# Reshaping an antibody interface with an Lrp/AsnC family regulator

Our target is an Lrp/AsnC family transcriptional regulator from the TACK group.

Target sequence: MLEAFIAVSVRPSSTTDLKRSFSANEKIKEVFYVTGEFDFLMKVEAANTFELAKIIEGLRSQEGVENTVTFIVLEKLK

Starting antibody Fv, with each chain numbered sequentially: VH: QVQLQESGPGLVKPSQTLSLTCSFSGFSLSTSNYMFGWIRQPSGKGLEWLAHIFGKRFINYNPSLKSRLTISKDTSKNQVSLKITSVTAADTAVYFCARSTEEVPGFDSWGQGTLVTVSS VL: DIQMTQSTSSLSASVGDRVTITCRASQSLLDELNWYQQKPGKAVKLLIYWASDLHSGVPSRFSGSGSGTDYTLTISSLQQEDFATYFCQQYLIFQFTFGQGTKLEIK

Every structure and every effect on binding here comes from a model's prediction, and none is measured.

## 1. Light F94L

The light F94L variant shows weaker predicted binding than the starting design, our first lead. In CDR-L3, the phenylalanine lies across target T49, L52, A53 and I56, a largely nonpolar helical patch. Leucine reaches only T49, so hydrophobicity alone seems insufficient without the ring's breadth.

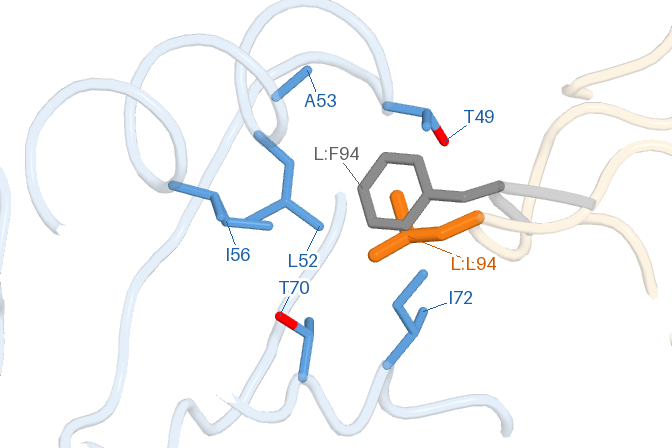
Light F94L beside target T49, L52, A53 and I56, with the old side chain gray, the new one orange and the target blue. Only one of the repeated predictions is pictured each time, with dashes for its possible hydrogen bonds; the text counts only contacts that most of the models share.

## 2. Heavy F54N

Predicted affinity after heavy F54N stands far below that of the current lead. This CDR-H2 ring rests against target A53, K54 and E57, and with asparagine the model cannot place the antibody reliably. A short amide probably cannot cover the alanine and the carbon stems of those charged residues.

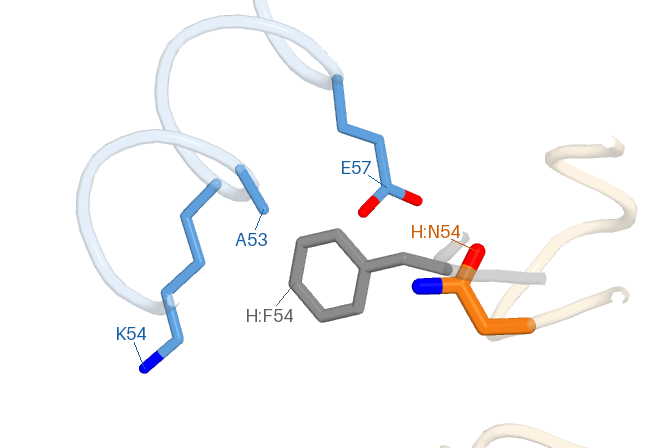
Heavy F54N beside target A53, K54 and E57.

## 3. Light F94P

With light F94P, modelled affinity falls sharply, and no dependable complex emerges. Proline gives up the ring that spans target T49 to I56, and its constrained backbone may also distort CDR-L3.

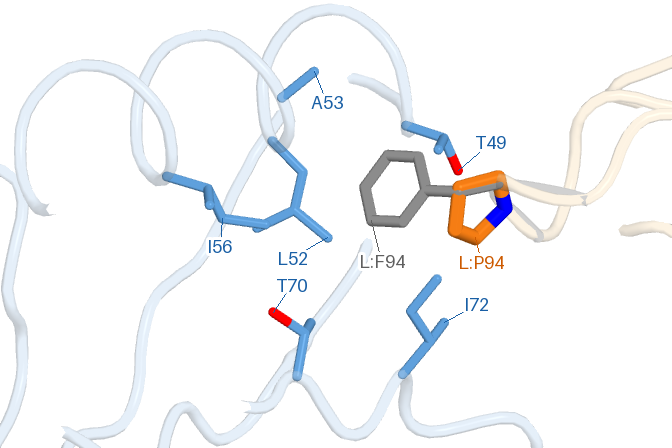
Light F94P, overlaid on the earlier pose, near target T49, L52, A53 and I56.

## 4. Heavy R57G and light F94L

Now, when it comes to heavy R57G with light F94L, predicted binding gets much worse, and the pose is uncertain. In the lead, heavy R57 of CDR-H2 hydrogen-bonds with target E57 and R60 and leans on R60. Light F94L alone costs less, so losing the arginine appears to compound the thinner helix packing.

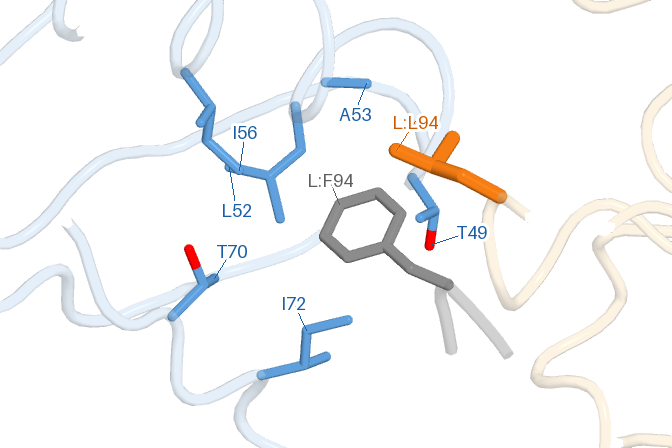
Light F94L near target T49, L52, A53 and I56.

## 5. Light F94S

For light F94S, the model expects binding to fall steeply and settles on no clear arrangement. Small, polar serine presumably leaves target L52 and I56 uncovered. Leucine, the closest to phenylalanine in bulk and character, remains the least damaging replacement we have seen.

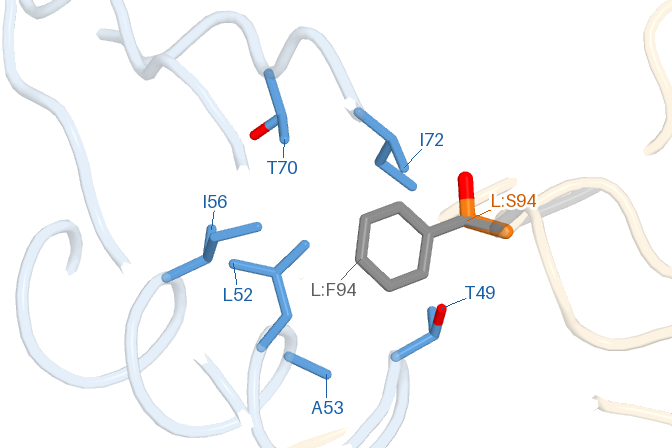
Light F94S, overlaid on the earlier pose, near target T49, L52, A53 and I56.

## 6. Heavy N33D

If heavy N33D is tested, it is predicted to come out ahead of the current lead. The CDR-H1 asparagine only grazes target F50, and aspartate makes no lasting contact.

The changes lie elsewhere. Heavy S100 and light Y91 now meet target F50, and light F94 reaches target T70, while heavy F54 loses target A53 and heavy E102 loses target K54. The benefit may come from a subtle repositioning, since the residue's own contacts cannot explain it. We carry heavy N33D forward.

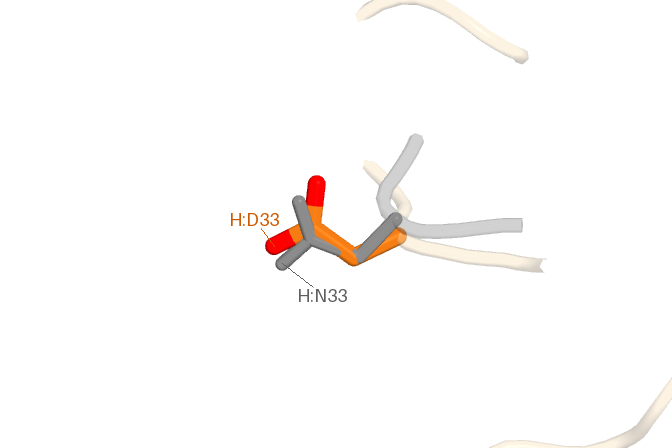
Heavy N33D, with no target residue near enough to draw.

## 7. Heavy S100T and light L92V

The candidate with heavy S100T and light L92V shows greatly reduced binding in the prediction. Threonine preserves the CDR-H3 contact with target F50. In CDR-L3, leucine offers a backbone hydrogen bond to target T49 and packing against L74, whereas the shorter valine merely brushes them. Light E32 and Y91 lose packing too. We might suspect the valine, but neither substitution is isolated.

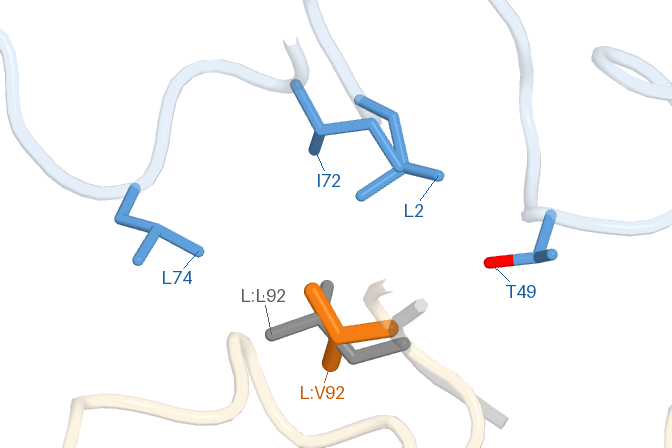
Light L92V among target L2, T49, I72 and L74.

## 8. Heavy G55N and light F94K

After heavy G55N and light F94K, computed affinity sits far below the current lead's, with no trustworthy pose. Lysine brings a charge to where the ring meets target T49, L52, I56 and T70, a likely mismatch. Heavy G55 hardly reaches target E57, though replacing a loop glycine could carry its own cost.

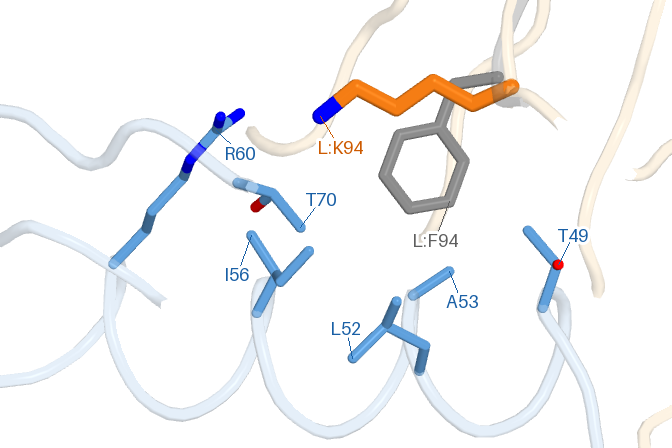
Light F94K, overlaid on the earlier pose, near target T49, L52, I56 and T70.

## 9. Heavy S100I and light E32K

With heavy S100I and light E32K, predicted affinity falls. In CDR-L1, light E32 nestles against target N48 and T49, hydrogen-bonding to both the backbone and side chain of T49. Lysine cannot accept such bonds and lies against target L2 instead. Meanwhile, isoleucine only skims target F50, and heavy M35 and P105 lose their packing on that ring. Either substitution could be responsible.

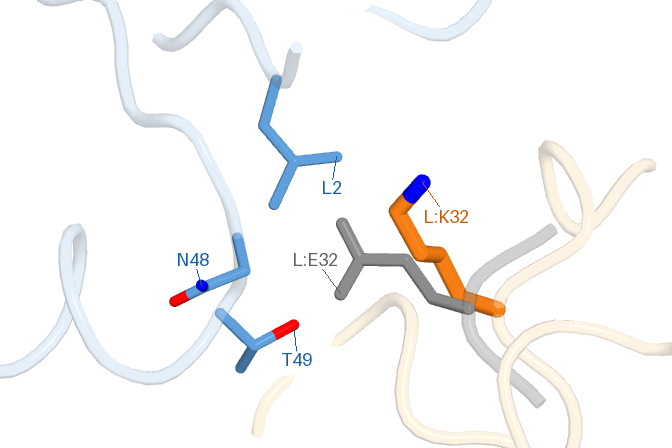
Light E32K beside target L2, N48 and T49.

## 10. Heavy E102D and light Y91V

Turning to heavy E102D with light Y91V, modelled binding gets better. The CDR-H3 glutamate scarcely meets target E51 and K54. The shorter aspartate forms a salt bridge with K54 and packs against F50 and K54, although it approaches the like-charged E51.

Light V91 gives up the tyrosine's contact with target F50 but retains the backbone hydrogen bond to T49. Light L30 also gains target L2, and light L92 gains target I72. The salt bridge is a plausible contributor, but the credit belongs to the pair, and both join the lead.

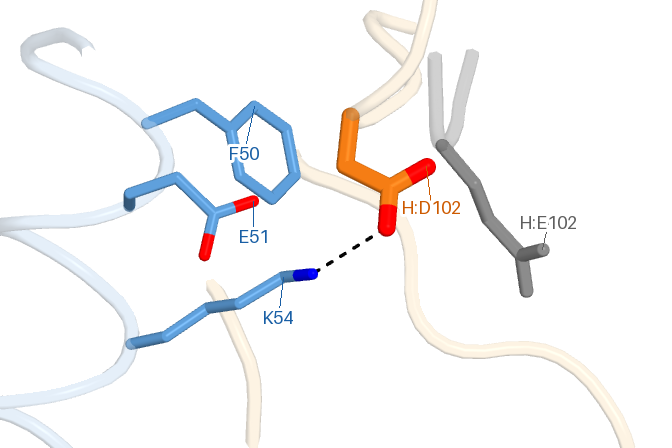
Heavy E102D beside target F50, E51 and K54.

## 11. Heavy K56E and light L30I

For heavy K56E with light L30I, the model expects binding to fall. Heavy position 56 keeps its backbone hydrogen bond to target E57, and light position 30 still rests on target L2 and L74, so the contacts leave this unexplained. Repulsion between the new glutamate and target E57 is one possibility.

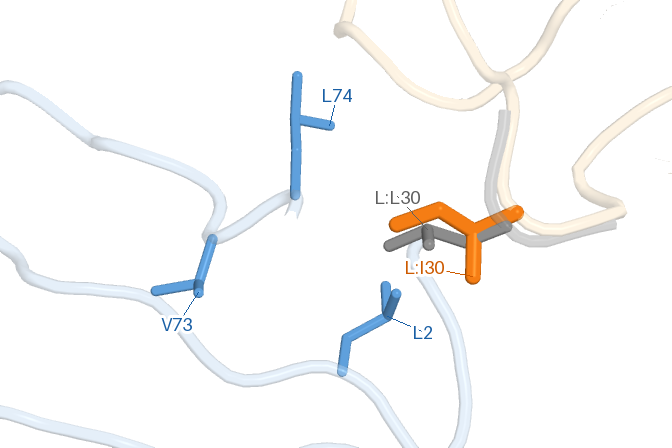
Light L30I beside target L2, V73 and L74.

## 12. Heavy F54N and light L92Q

If heavy F54N and light L92Q are tested together, they are expected to finish far behind the current lead. Polar amides replace a ring touching target F50, K54 and E57 and a leucine touching target I72, and the model finds no convincing fit. Heavy F54N is very costly alone, so we cannot judge the glutamine.

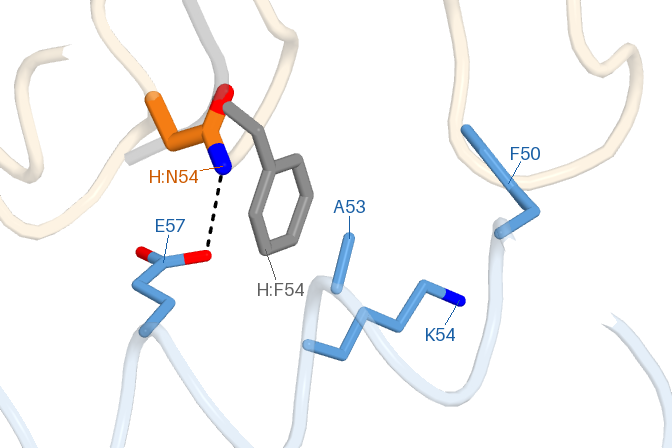
Heavy F54N near target F50, A53, K54 and E57.

## 13. Heavy R57G and light V91N

The variant carrying heavy R57G and light V91N shows reduced predicted binding. Glycine keeps the backbone bond to target E57 but lets go of R60. Light N91 adds a hydrogen bond to target T49, and heavy D33 gains a salt bridge with target K54 while nearing the like-charged E57. These gains apparently cannot offset the losses, which include heavy F54 and D102 packing against target K54.

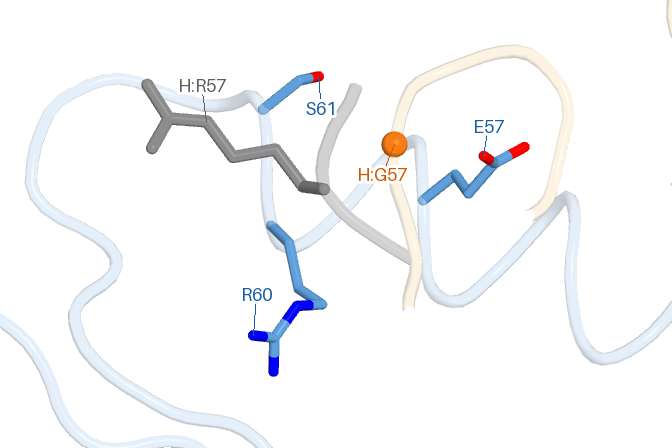
Heavy R57G beside target E57, R60 and S61.

## 14. Heavy F54R

Predicted affinity after heavy F54R stands about level with that of the current lead, which we keep. Of the ring's partners, target F50, K54 and E57, arginine retains only K54, despite their like charges. Elsewhere, heavy R57 gains hydrogen bonds to the backbone of target V65 and E66. Compare this with asparagine: size and reach may matter more here than aromaticity.

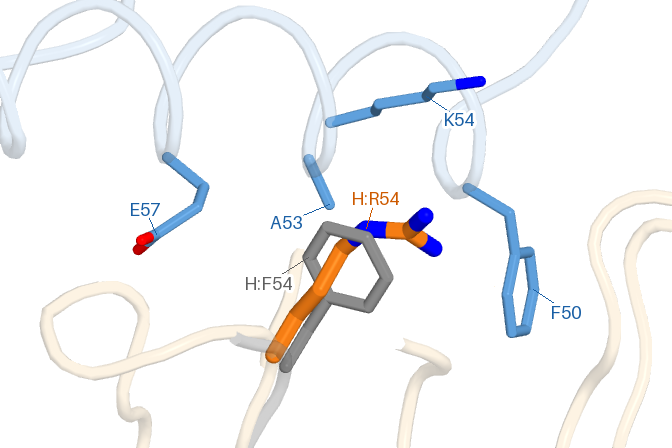
Heavy F54R near target F50, A53, K54 and E57.

## 15. Heavy K56H and heavy D102T

With heavy K56H and D102T, computed affinity stays roughly where it is, and the lead is unchanged. Histidine preserves the backbone bond to target E57. Threonine loses the aspartate's packing and its salt bridge to target K54, but also avoids the repulsion from E51, while heavy S100 and P105 return to target F50. So that salt bridge looks replaceable.

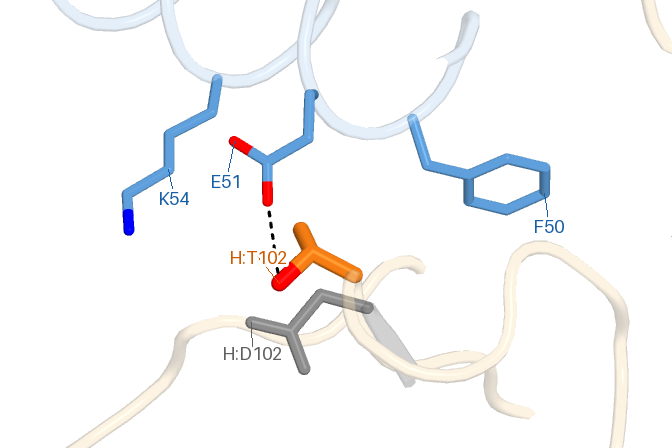
Heavy D102T beside target F50, E51 and K54.

## 16. Heavy Y34V and heavy F58Y

As for heavy Y34V with F58Y, predicted binding gets worse. In CDR-H1, valine loses only a faint touch on target F50. In CDR-H2, tyrosine keeps the packing against target A53, I56 and E57, adding contact with R60 and a backbone bond to E57. These contacts do not account for the decline, which reminds us that more contact need not mean a better design.

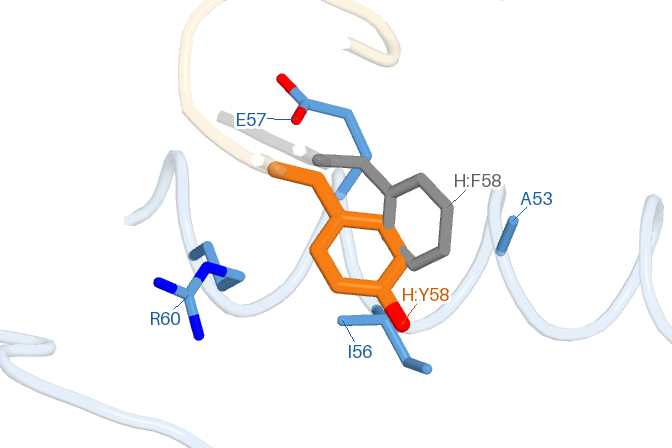
Heavy F58Y beside target A53, I56, E57 and R60.

## 17. Heavy R57G

For heavy R57G alone, the model expects binding to drop. The backbone bond to target E57 survives, but the bond and packing with R60 disappear, and heavy F54 and D102 slip off target K54. With the substitution isolated, we can infer that arginine helps, perhaps both by covering R60 and by keeping CDR-H2 less flexible than glycine would.

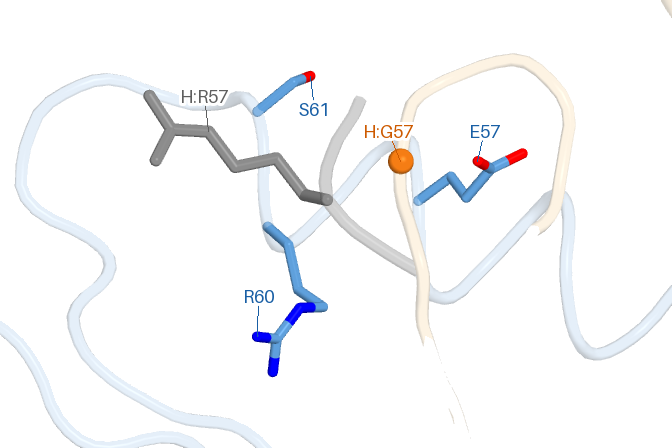
Heavy R57G near target E57, R60 and S61.

## 18. Heavy P105N and heavy G106A

If heavy P105N and G106A are tested together, the prediction puts them ahead of the current lead. Neither original CDR-H3 residue holds a steady contact in that lead. Asparagine now hydrogen-bonds to the backbone and side chain of target T49, which proline's side chain cannot do, and lies against F50. Heavy E103 adds a backbone bond to target N48. Heavy M35 and D102 release target F50, and D102 no longer crowds target E51.

The alanine makes no stable contact but may shape the loop, so we cannot divide the credit. We keep both.

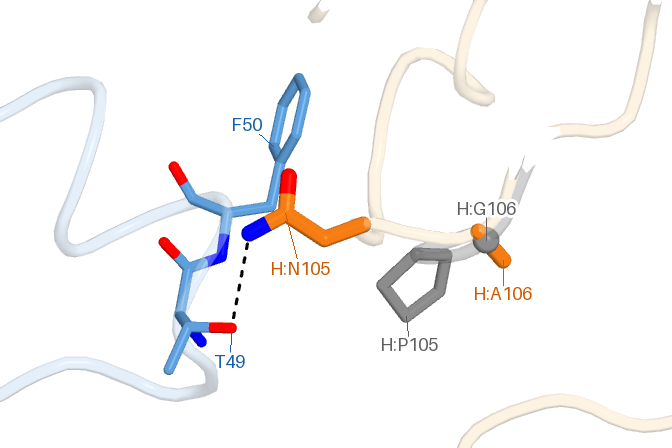
Heavy P105N and G106A beside target T49 and F50.

## What this target wants from a binder

Our best design combines heavy N33D, E102D, P105N and G106A with light Y91V. It is predicted to bind far better than the start, with a confidently modelled interface.

Final sequence: VH: QVQLQESGPGLVKPSQTLSLTCSFSGFSLSTSDYMFGWIRQPSGKGLEWLAHIFGKRFINYNPSLKSRLTISKDTSKNQVSLKITSVTAADTAVYFCARSTDEVNAFDSWGQGTLVTVSS VL: DIQMTQSTSSLSASVGDRVTITCRASQSLLDELNWYQQKPGKAVKLLIYWASDLHSGVPSRFSGSGSGTDYTLTISSLQQEDFATYFCQQVLIFQFTFGQGTKLEIK

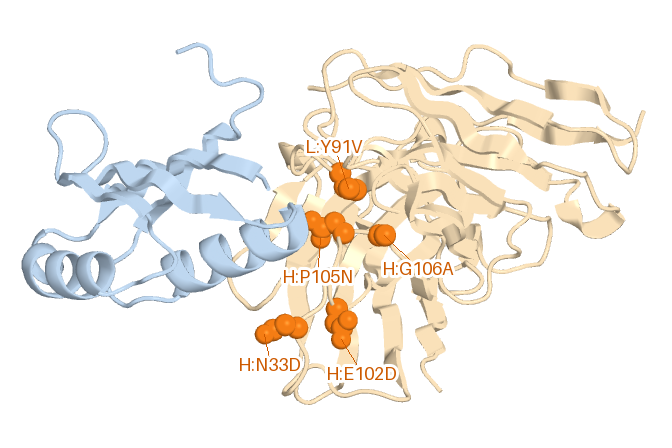
The whole final complex, with the target pale blue, the binder pale orange and side chains that differ from the start as orange spheres.

The predictions favor large side chains along the target helix from T49 to R60. That means phenylalanine at light 94, where every replacement tried does worse, and bulk at heavy 54, where arginine can stand in for phenylalanine. Heavy F58 covers target A53 and I56, heavy R57 lies against target R60, and the CDR-H2 backbone holds target E57.

At the start of that helix, they favor hydrogen-bonding partners for target T49: light E32, heavy N105 and the backbone of light 91. Alongside, light L30 and L92 give nonpolar cover to target L2, L74 and I72. Aspartate is favored over asparagine at heavy 33, apparently indirectly.

They argue against shrinking light 94, a short amide at heavy 54 and glycine at heavy 57. More tentatively, since the evidence comes from paired substitutions, they also disfavor lysine at light 32 or 94, valine at light 92 and glutamate at heavy 56.